# Mutations at the interface of a minibinder with a Clostridium TIGR04076 family protein

A loop tryptophan, flanked by a proline and a glutamate, was the most distinctive residue of the site on the target, a TIGR04076 family protein from Clostridium. An 86-residue minibinder was mutated against it, and each round was compared with the parent sequence, the best design up to that point. All structures and effects on binding were computed, and none was measured.

Target sequence: MSGDRKFRLTVKEVVKNDCPAGHKVGDTFEFGRGCPEGLCITAFHAVYPLVLPFWCNAGIPWEKDKNKVKVTCPDSNSLVTFELENLSDNVDK

Starting binder: SSMFAKELKELSKNHPDVARVLKDAHDEVVRQAKKDPDAAKLLKNVQGQVYSLNVLQKKFGTVSPAPVAAVKSRGEIIARNVKKLN

Predicted starting complex, target first:
Amino acid sequence: MSGDRKFRLTVKEVVKNDCPAGHKVGDTFEFGRGCPEGLCITAFHAVYPLVLPFWCNAGIPWEKDKNKVKVTCPDSNSLVTFELENLSDNVDK
Amino acid sequence: SSMFAKELKELSKNHPDVARVLKDAHDEVVRQAKKDPDAAKLLKNVQGQVYSLNVLQKKFGTVSPAPVAAVKSRGEIIARNVKKLN
């Protein structure tokens, strides 16, 4: 029951120069309770606050799809933009 | 947007120092986006950071220090780094 949290993070755009950690458009990272292997720690730190609403079974109210949100790594050399998707089961069932 | 303003006001009730940091980050992103539109991509981060703490506050009646510190740090980093785009 309490292990059904699932998220997907996808690189959607590298806005500036190449990412120093090597992240490229199309790269995906799936995770739940554990941190995803291979994700840059700076990027994870930027994404972390947006996982929390999903963990609390809240949608993202300003998004068309309330289970998705764009989050941009603030490394000014690259500005890698990710899409975070909530794939968790509905725990209220 | 008006939703951001409402969420920021809500955050200020319990975490006024974080709300100030995130407001300042928002305003700096807006200022830099006039010079480099790519900076606008960071507006969603700030909006989400405010919302995240408000969701935790509503669900649990309080927010643990670690998420509060992380969100404050993210706001400070955004404000500093967005200036480097120009």
């Amino acid at each position: 029951m309490s292990g059904d949290r699932k998220f997907r993070l996808t690189v959607k755009e590298v806005v500036k120069n190449d990412c120093p950690a090597g992240h490229k458009v199309g790269d995906t990272f799936e995770f739940g309770r554990g941190c995803p292997e291979g994700l840059c720690i700076t990027a994870f730190h930027a994404v972390y606050p947006l996982v929390l609403p999903f963990w609390c079974n809240a949608g993202i109210p300003w998004e068309k799809d309330k289970n998705k949100v764009k989050v941009t790594c603030p490394d000014s050399n690259s500005l890698v933009t990710f899409e975070l998707e909530n794939l968790s089961d509905n725990v209220d069932k | 947007s008006s939703m951001f303003a409402k969420e920021l006001k809500e955050l200020s009730k319990n975490h006024p120092d974080v709300a100030r940091v995130l407001k300042d980050a928002h305003d700096e992103v807006v200022r830099q986006a006039k010079k480099d539109p790519d900076a606008a991509k960071l507006l969603k981060n700030v909006q989400g950071q405010v919302y995240s703490l408000n969701v935790l506050q509503k669900k649990f009646g309080t927010v643990s220090p670690a998420p509060v510190a992380a969100v404050k740090s993210r706001g400070e980093i955004i404000a500093r780094n967005v200036k480097k785009l120009n």

Binder helix 3 ran from target V15 and K16, past T72 and the tryptophan, W62, to the target helix bearing P49, P53 and C56. Binder helix 4 lay against target H45, Y48 and the P74 loop, while helix 1 reached target P61 and W62.

## Round 1: Q to R at position 47, L to I at position 56

R47 and I56 together were expected to hurt binding. They kept their predecessors' target partners, W62 and L52 respectively, but binder V55 lost contact with target P53. Isoleucine branches close to the backbone and may have disturbed local packing, though neither mutation was tested alone. Both were dropped.

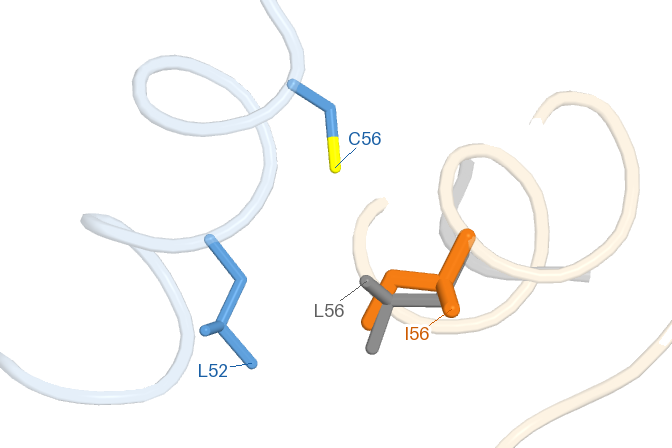
L to I at position 56 near target L52 and C56, with the old side chain gray, the new one orange and target residues blue. Each close-up shows one of several predicted models, with close polar atoms joined by dashes; some don't hold up in repeat predictions, and the text doesn't count them.

## Round 2: A to I at position 70

Computed binding went up with I70, which entered the parent sequence. Like alanine, it rested against target Y48, and its larger hydrophobic side chain probably covered more of the ring. Binder K59 also gained a hydrogen bond to the backbone of target C56.

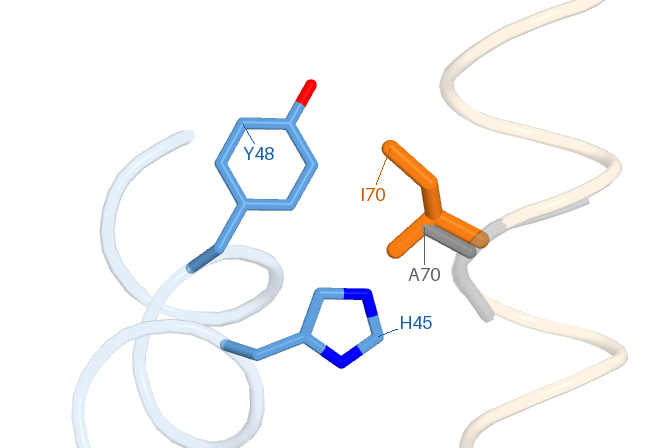
A to I at position 70, beside target H45 and Y48.

## Round 3: V to M at position 55, L to F at position 85

The modelled interface deteriorated sharply with M55 and F85, and neither was kept. M55 retained target P53, C56 and A58, while F85 added target K16 to S76 and L79. Elsewhere, binder M3 left target P61, and binder K44 lost its salt bridge to target E63. The added bulk may have shifted the binder.

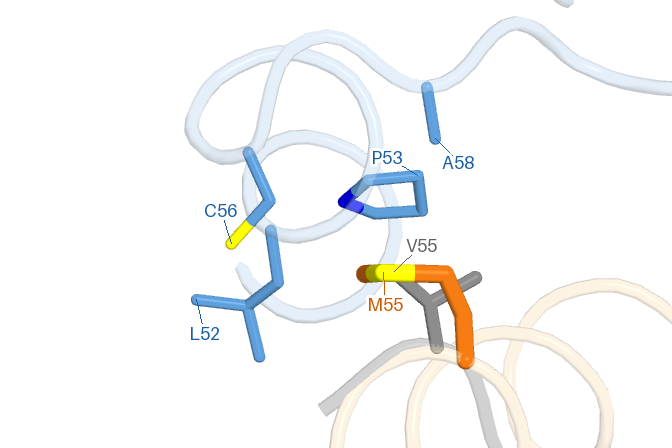
V to M at position 55, with target L52, P53, C56 and A58.

## Round 4: M to L at position 3, K to N at position 44

L3 and N44 were expected to enhance affinity and were carried forward. Leucine touched target P61 and W62, as methionine had. N44 exchanged lysine's salt bridge with target E63 for hydrogen bonds to target W62, E63 and the K70 backbone. A short amide that both donates and accepts hydrogen bonds plausibly suited this spot, although its share was not isolated. Binder K41 also gained a backbone hydrogen bond to target T72, while binder K59 lost its bond to target C56.

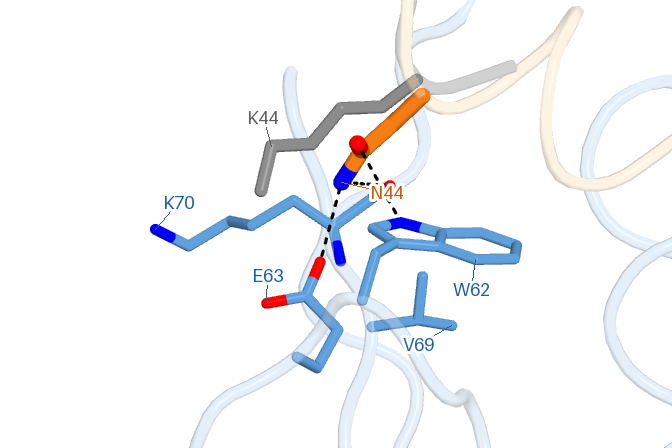
K to N at position 44, among target W62, E63, V69 and K70.

## Round 5: K to L at position 41, I to A at position 70

With L41 and A70, the modelled interaction got much weaker, and the parent sequence stood. Leucine still lay against target V15 and T72 but gave up the salt bridge to E13 and the backbone bond to T72. Alanine lost isoleucine's hold on target H45 and Y48. Given round 2, that reversal probably explained part of the decline.

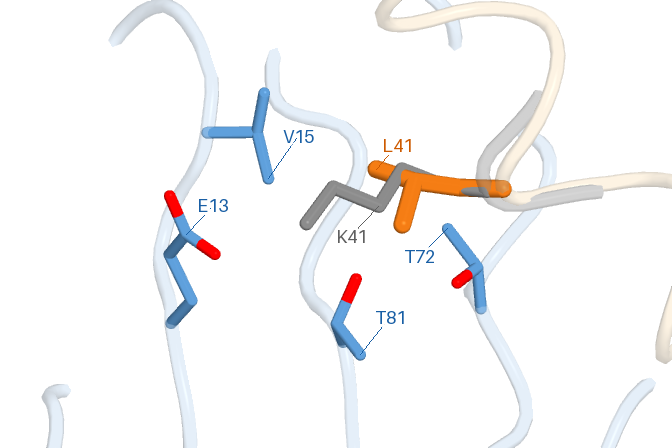
K to L at position 41, with target E13, V15, T72 and T81.

## Round 6: L to H at position 3, Y to E at position 51

Computed binding went down steeply with H3 and E51, which were discarded. Where leucine had covered target P61 and W62, histidine only grazed W62. E51 kept target P53 and W62 but lost tyrosine's P61 contact and its hydrogen bond to the G59 backbone. Polar side chains probably suited this patch of nonpolar rings poorly.

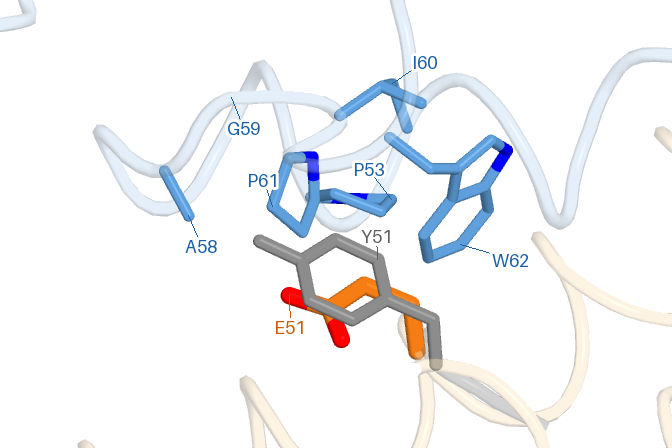
Y to E at position 51, facing target P53 and A58 through W62.

## Round 7: N to K at position 44, S to G at position 52

K44 and G52 were expected to reduce affinity and were not adopted. Lysine recovered the salt bridge to target E63 at the cost of asparagine's hydrogen bonds. Glycine lost serine's bond to the target P49 backbone and most of its contact with P53, and may also have loosened the helix.

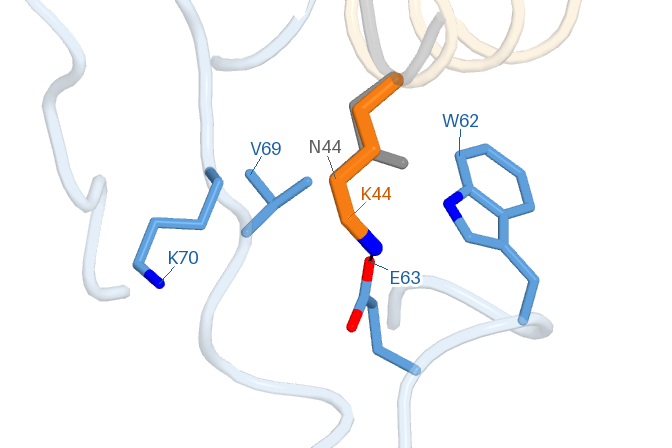
N to K at position 44, with target W62, E63, V69 and K70.

## Round 8: L to F at position 3

F3 left computed binding essentially unchanged, so leucine stayed. Both side chains lay against target P61 and W62, suggesting that an aromatic ring offered nothing beyond the existing hydrophobic contact.

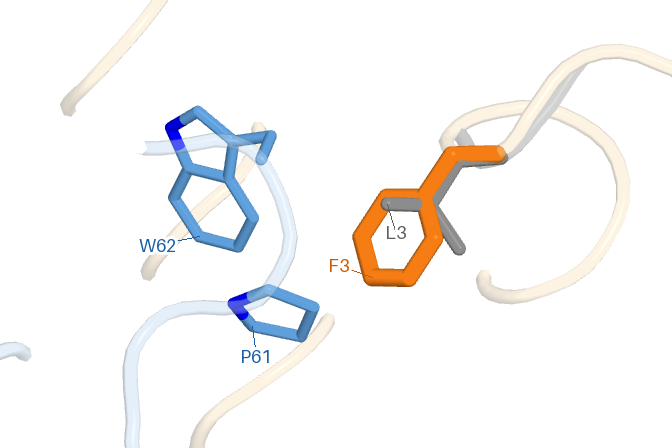
L to F at position 3, against target P61 and W62.

## Round 9: L to F at position 3, G to L at position 48

The modelled interaction held steady with F3 and L48, and neither was retained. F3 again met target P61 and W62. Whereas glycine had only brushed target L50 and W62, L48 contacted both, along with I60 and V69. Binder K59 came near the like-charged target R5, a possible offset, but the contacts did not clearly explain why the extra packing brought no gain.

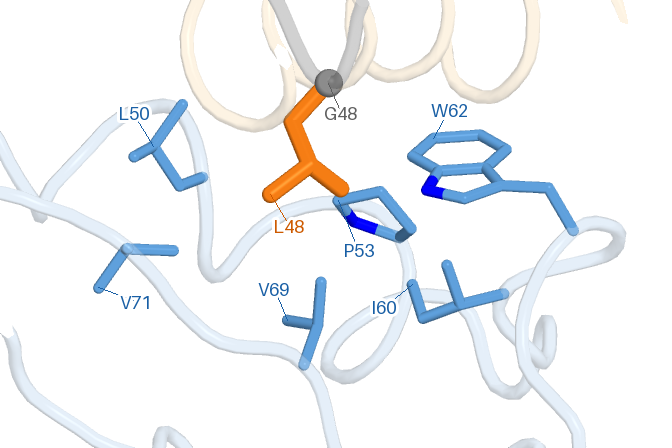
G to L at position 48, among target L50, P53, I60, W62, V69 and V71.

## Round 10: K to Q at position 41, N to L at position 81

Q41 and L81 were expected to hurt binding greatly and were dropped. Glutamine formed hydrogen bonds to target E13 and T81, but lacked lysine's salt bridge and its contacts with V15 and T72. Leucine touched target P74 without asparagine's bond to that backbone. Binder N44 lost its hydrogen bonds too, so the disruption apparently spread.

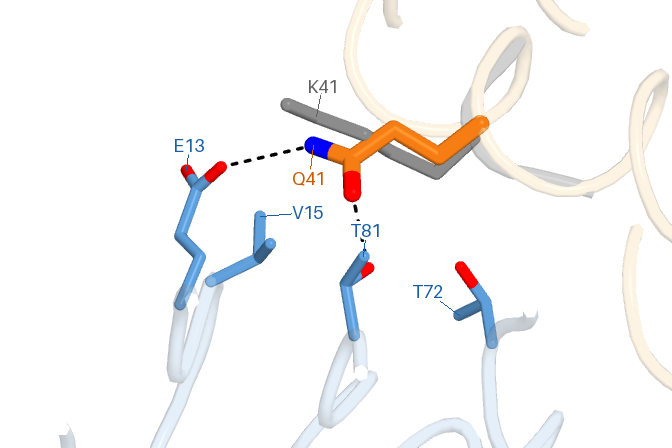
K to Q at position 41, near target E13, V15, T72 and T81.

## Round 11: S to W at position 52, R to T at position 74

W52 and T74 made the modelled interaction far weaker, leaving the parent sequence in place. Tryptophan spread over target Y48, P49, L52 and P53 but lost serine's bond to the P49 backbone. Threonine kept a hydrogen bond to target H45 without arginine's packing against H45 and A46. Binder V55 also left target P53, hinting that the large ring wedged the helices apart.

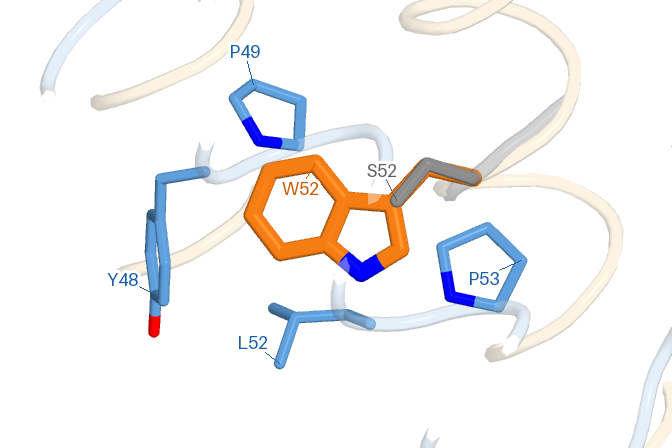
S to W at position 52, with target Y48, P49, L52 and P53.

## Round 12: L to F at position 42, Y to E at position 51

The modelled interface deteriorated markedly with F42 and E51, and both were rejected. Phenylalanine kept leucine's target partners T72, P74 and L79, whereas glutamate lost target W62 and the G59 backbone bond. The similar result in round 6 pointed toward E51, although it was never tested alone.

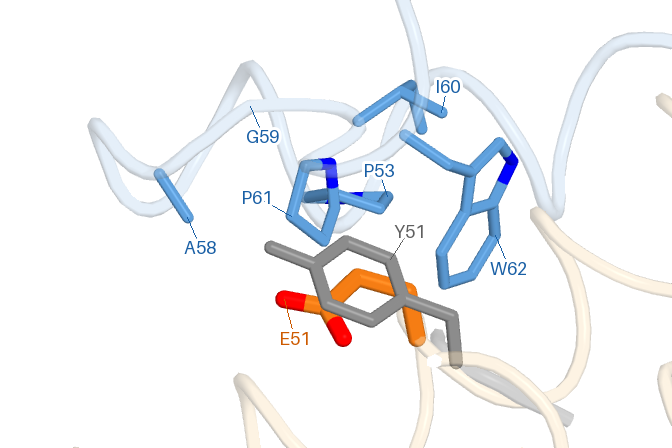
Y to E at position 51, beside target P53, G59, P61 and W62.

## Round 13: L to V at position 56, R to E at position 74

V56 and E74 improved the modelled interface and joined the parent sequence. Valine settled against target L52, which leucine by then only skimmed. Despite the charge reversal, glutamate preserved arginine's hydrogen bond to target H45 and its packing against H45 and A46. Binder S52 also reached target L52, and binder K59 regained its bond to the target C56 backbone. A closer fit was plausible, but the credit could not be divided.

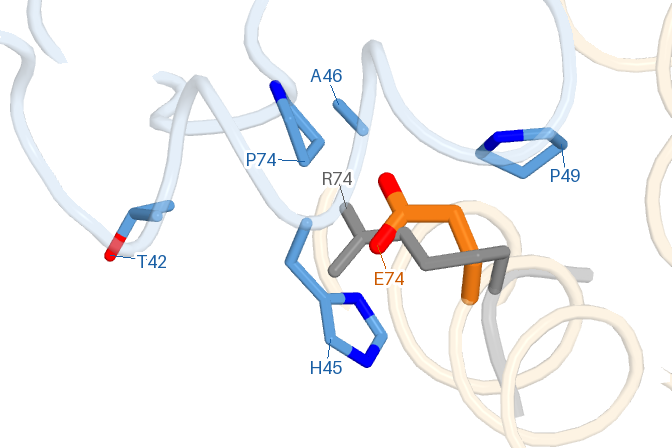
R to E at position 74, with target T42, H45, A46, P49 and P74.

## Round 14: S to T at position 52, L to D at position 85

Computed binding went far down with T52 and D85, so neither was kept. Threonine preserved the bond to the target P49 backbone, while its packing shifted from L52 to P49. Aspartate made no lasting contact where leucine had covered target S76 and L79, probably removing a hydrophobic anchor for binder helix 4.

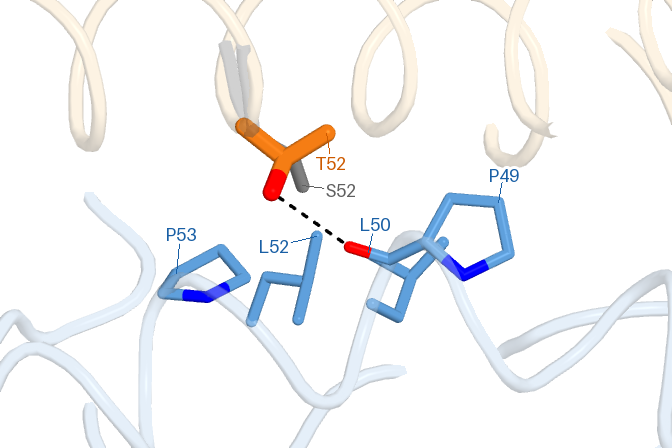
S to T at position 52, near target P49, L50, L52 and P53.

## Round 15: Q to A at position 49, N to Q at position 81

A49 and Q81 were expected to make little difference and were not carried forward. Alanine gave up most of the contact with target P49. Q81 stayed against target P74, but its hydrogen bonding moved from that backbone to S76, which may have been an even trade.

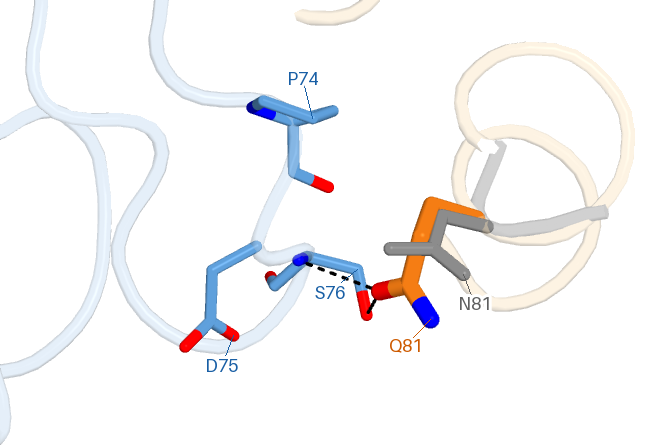
N to Q at position 81, beside target P74, D75 and S76.

## Round 16: Q to P at position 49, S to A at position 52

With binder P49 and A52, computed binding stayed about level, and the parent sequence stood. The new proline touched target P49 and added L50, with no evident penalty despite its tendency to bend helices. Alanine kept target P53 but lost L52 and the bond to the target P49 backbone, suggesting that small size mattered more here than hydrogen bonding.

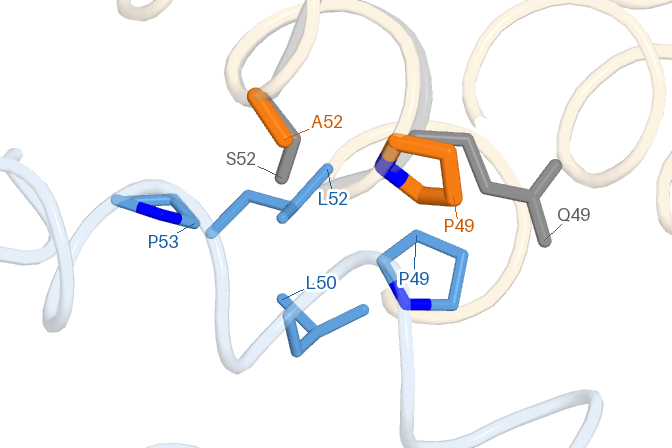
S to A at position 52 and Q to P at position 49, with target P49, L50, L52 and P53.

## The final design

The best design came from round 13, and its computed binding was far stronger than that of the starting binder. It carried L3, N44, V56, I70 and E74, and its interface was predicted with confidence.

Final binder: SSLFAKELKELSKNHPDVARVLKDAHDEVVRQAKKDPDAAKLLNNVQGQVYSLNVVQKKFGTVSPAPVAIVKSEGEIIARNVKKLN

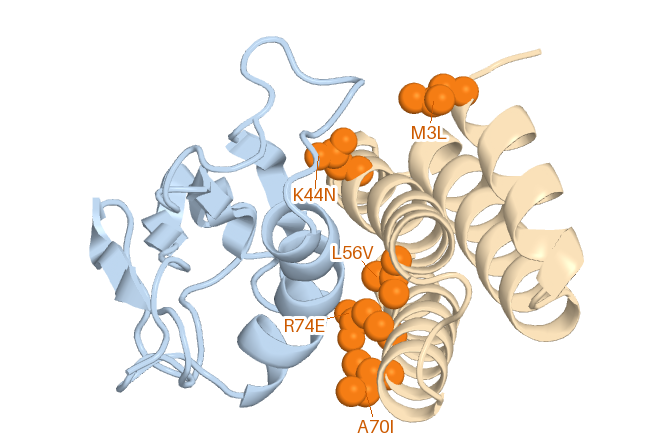
The final complex, with the target pale blue, the binder pale orange and side chains that differ from the start as orange spheres.

## What the predictions favored

At the target W62 loop, the predictions favored a binder with a hydrophobic residue at position 3, a hydrogen-bonding asparagine at 44 and tyrosine at 51. Along the target helix, they favored serine or alanine at binder position 52, compact valines at 55 and 56, isoleucine at 70 against target Y48, and a long polar side chain such as glutamate at 74 against target H45. Binder K41 paired with target E13, an amide at position 81 bonded to the target P74 loop, and binder L85 covered target L79. Binder positions 48 and 49 appeared tolerant.

The changes to avoid, all inferred from paired mutations, were removing the positive charge at binder position 41, placing acids at 51 or 85, replacing the amide at 81 with leucine, and adding bulk at 52, 55 or 85. Additional contacts alone did not reliably raise predicted affinity.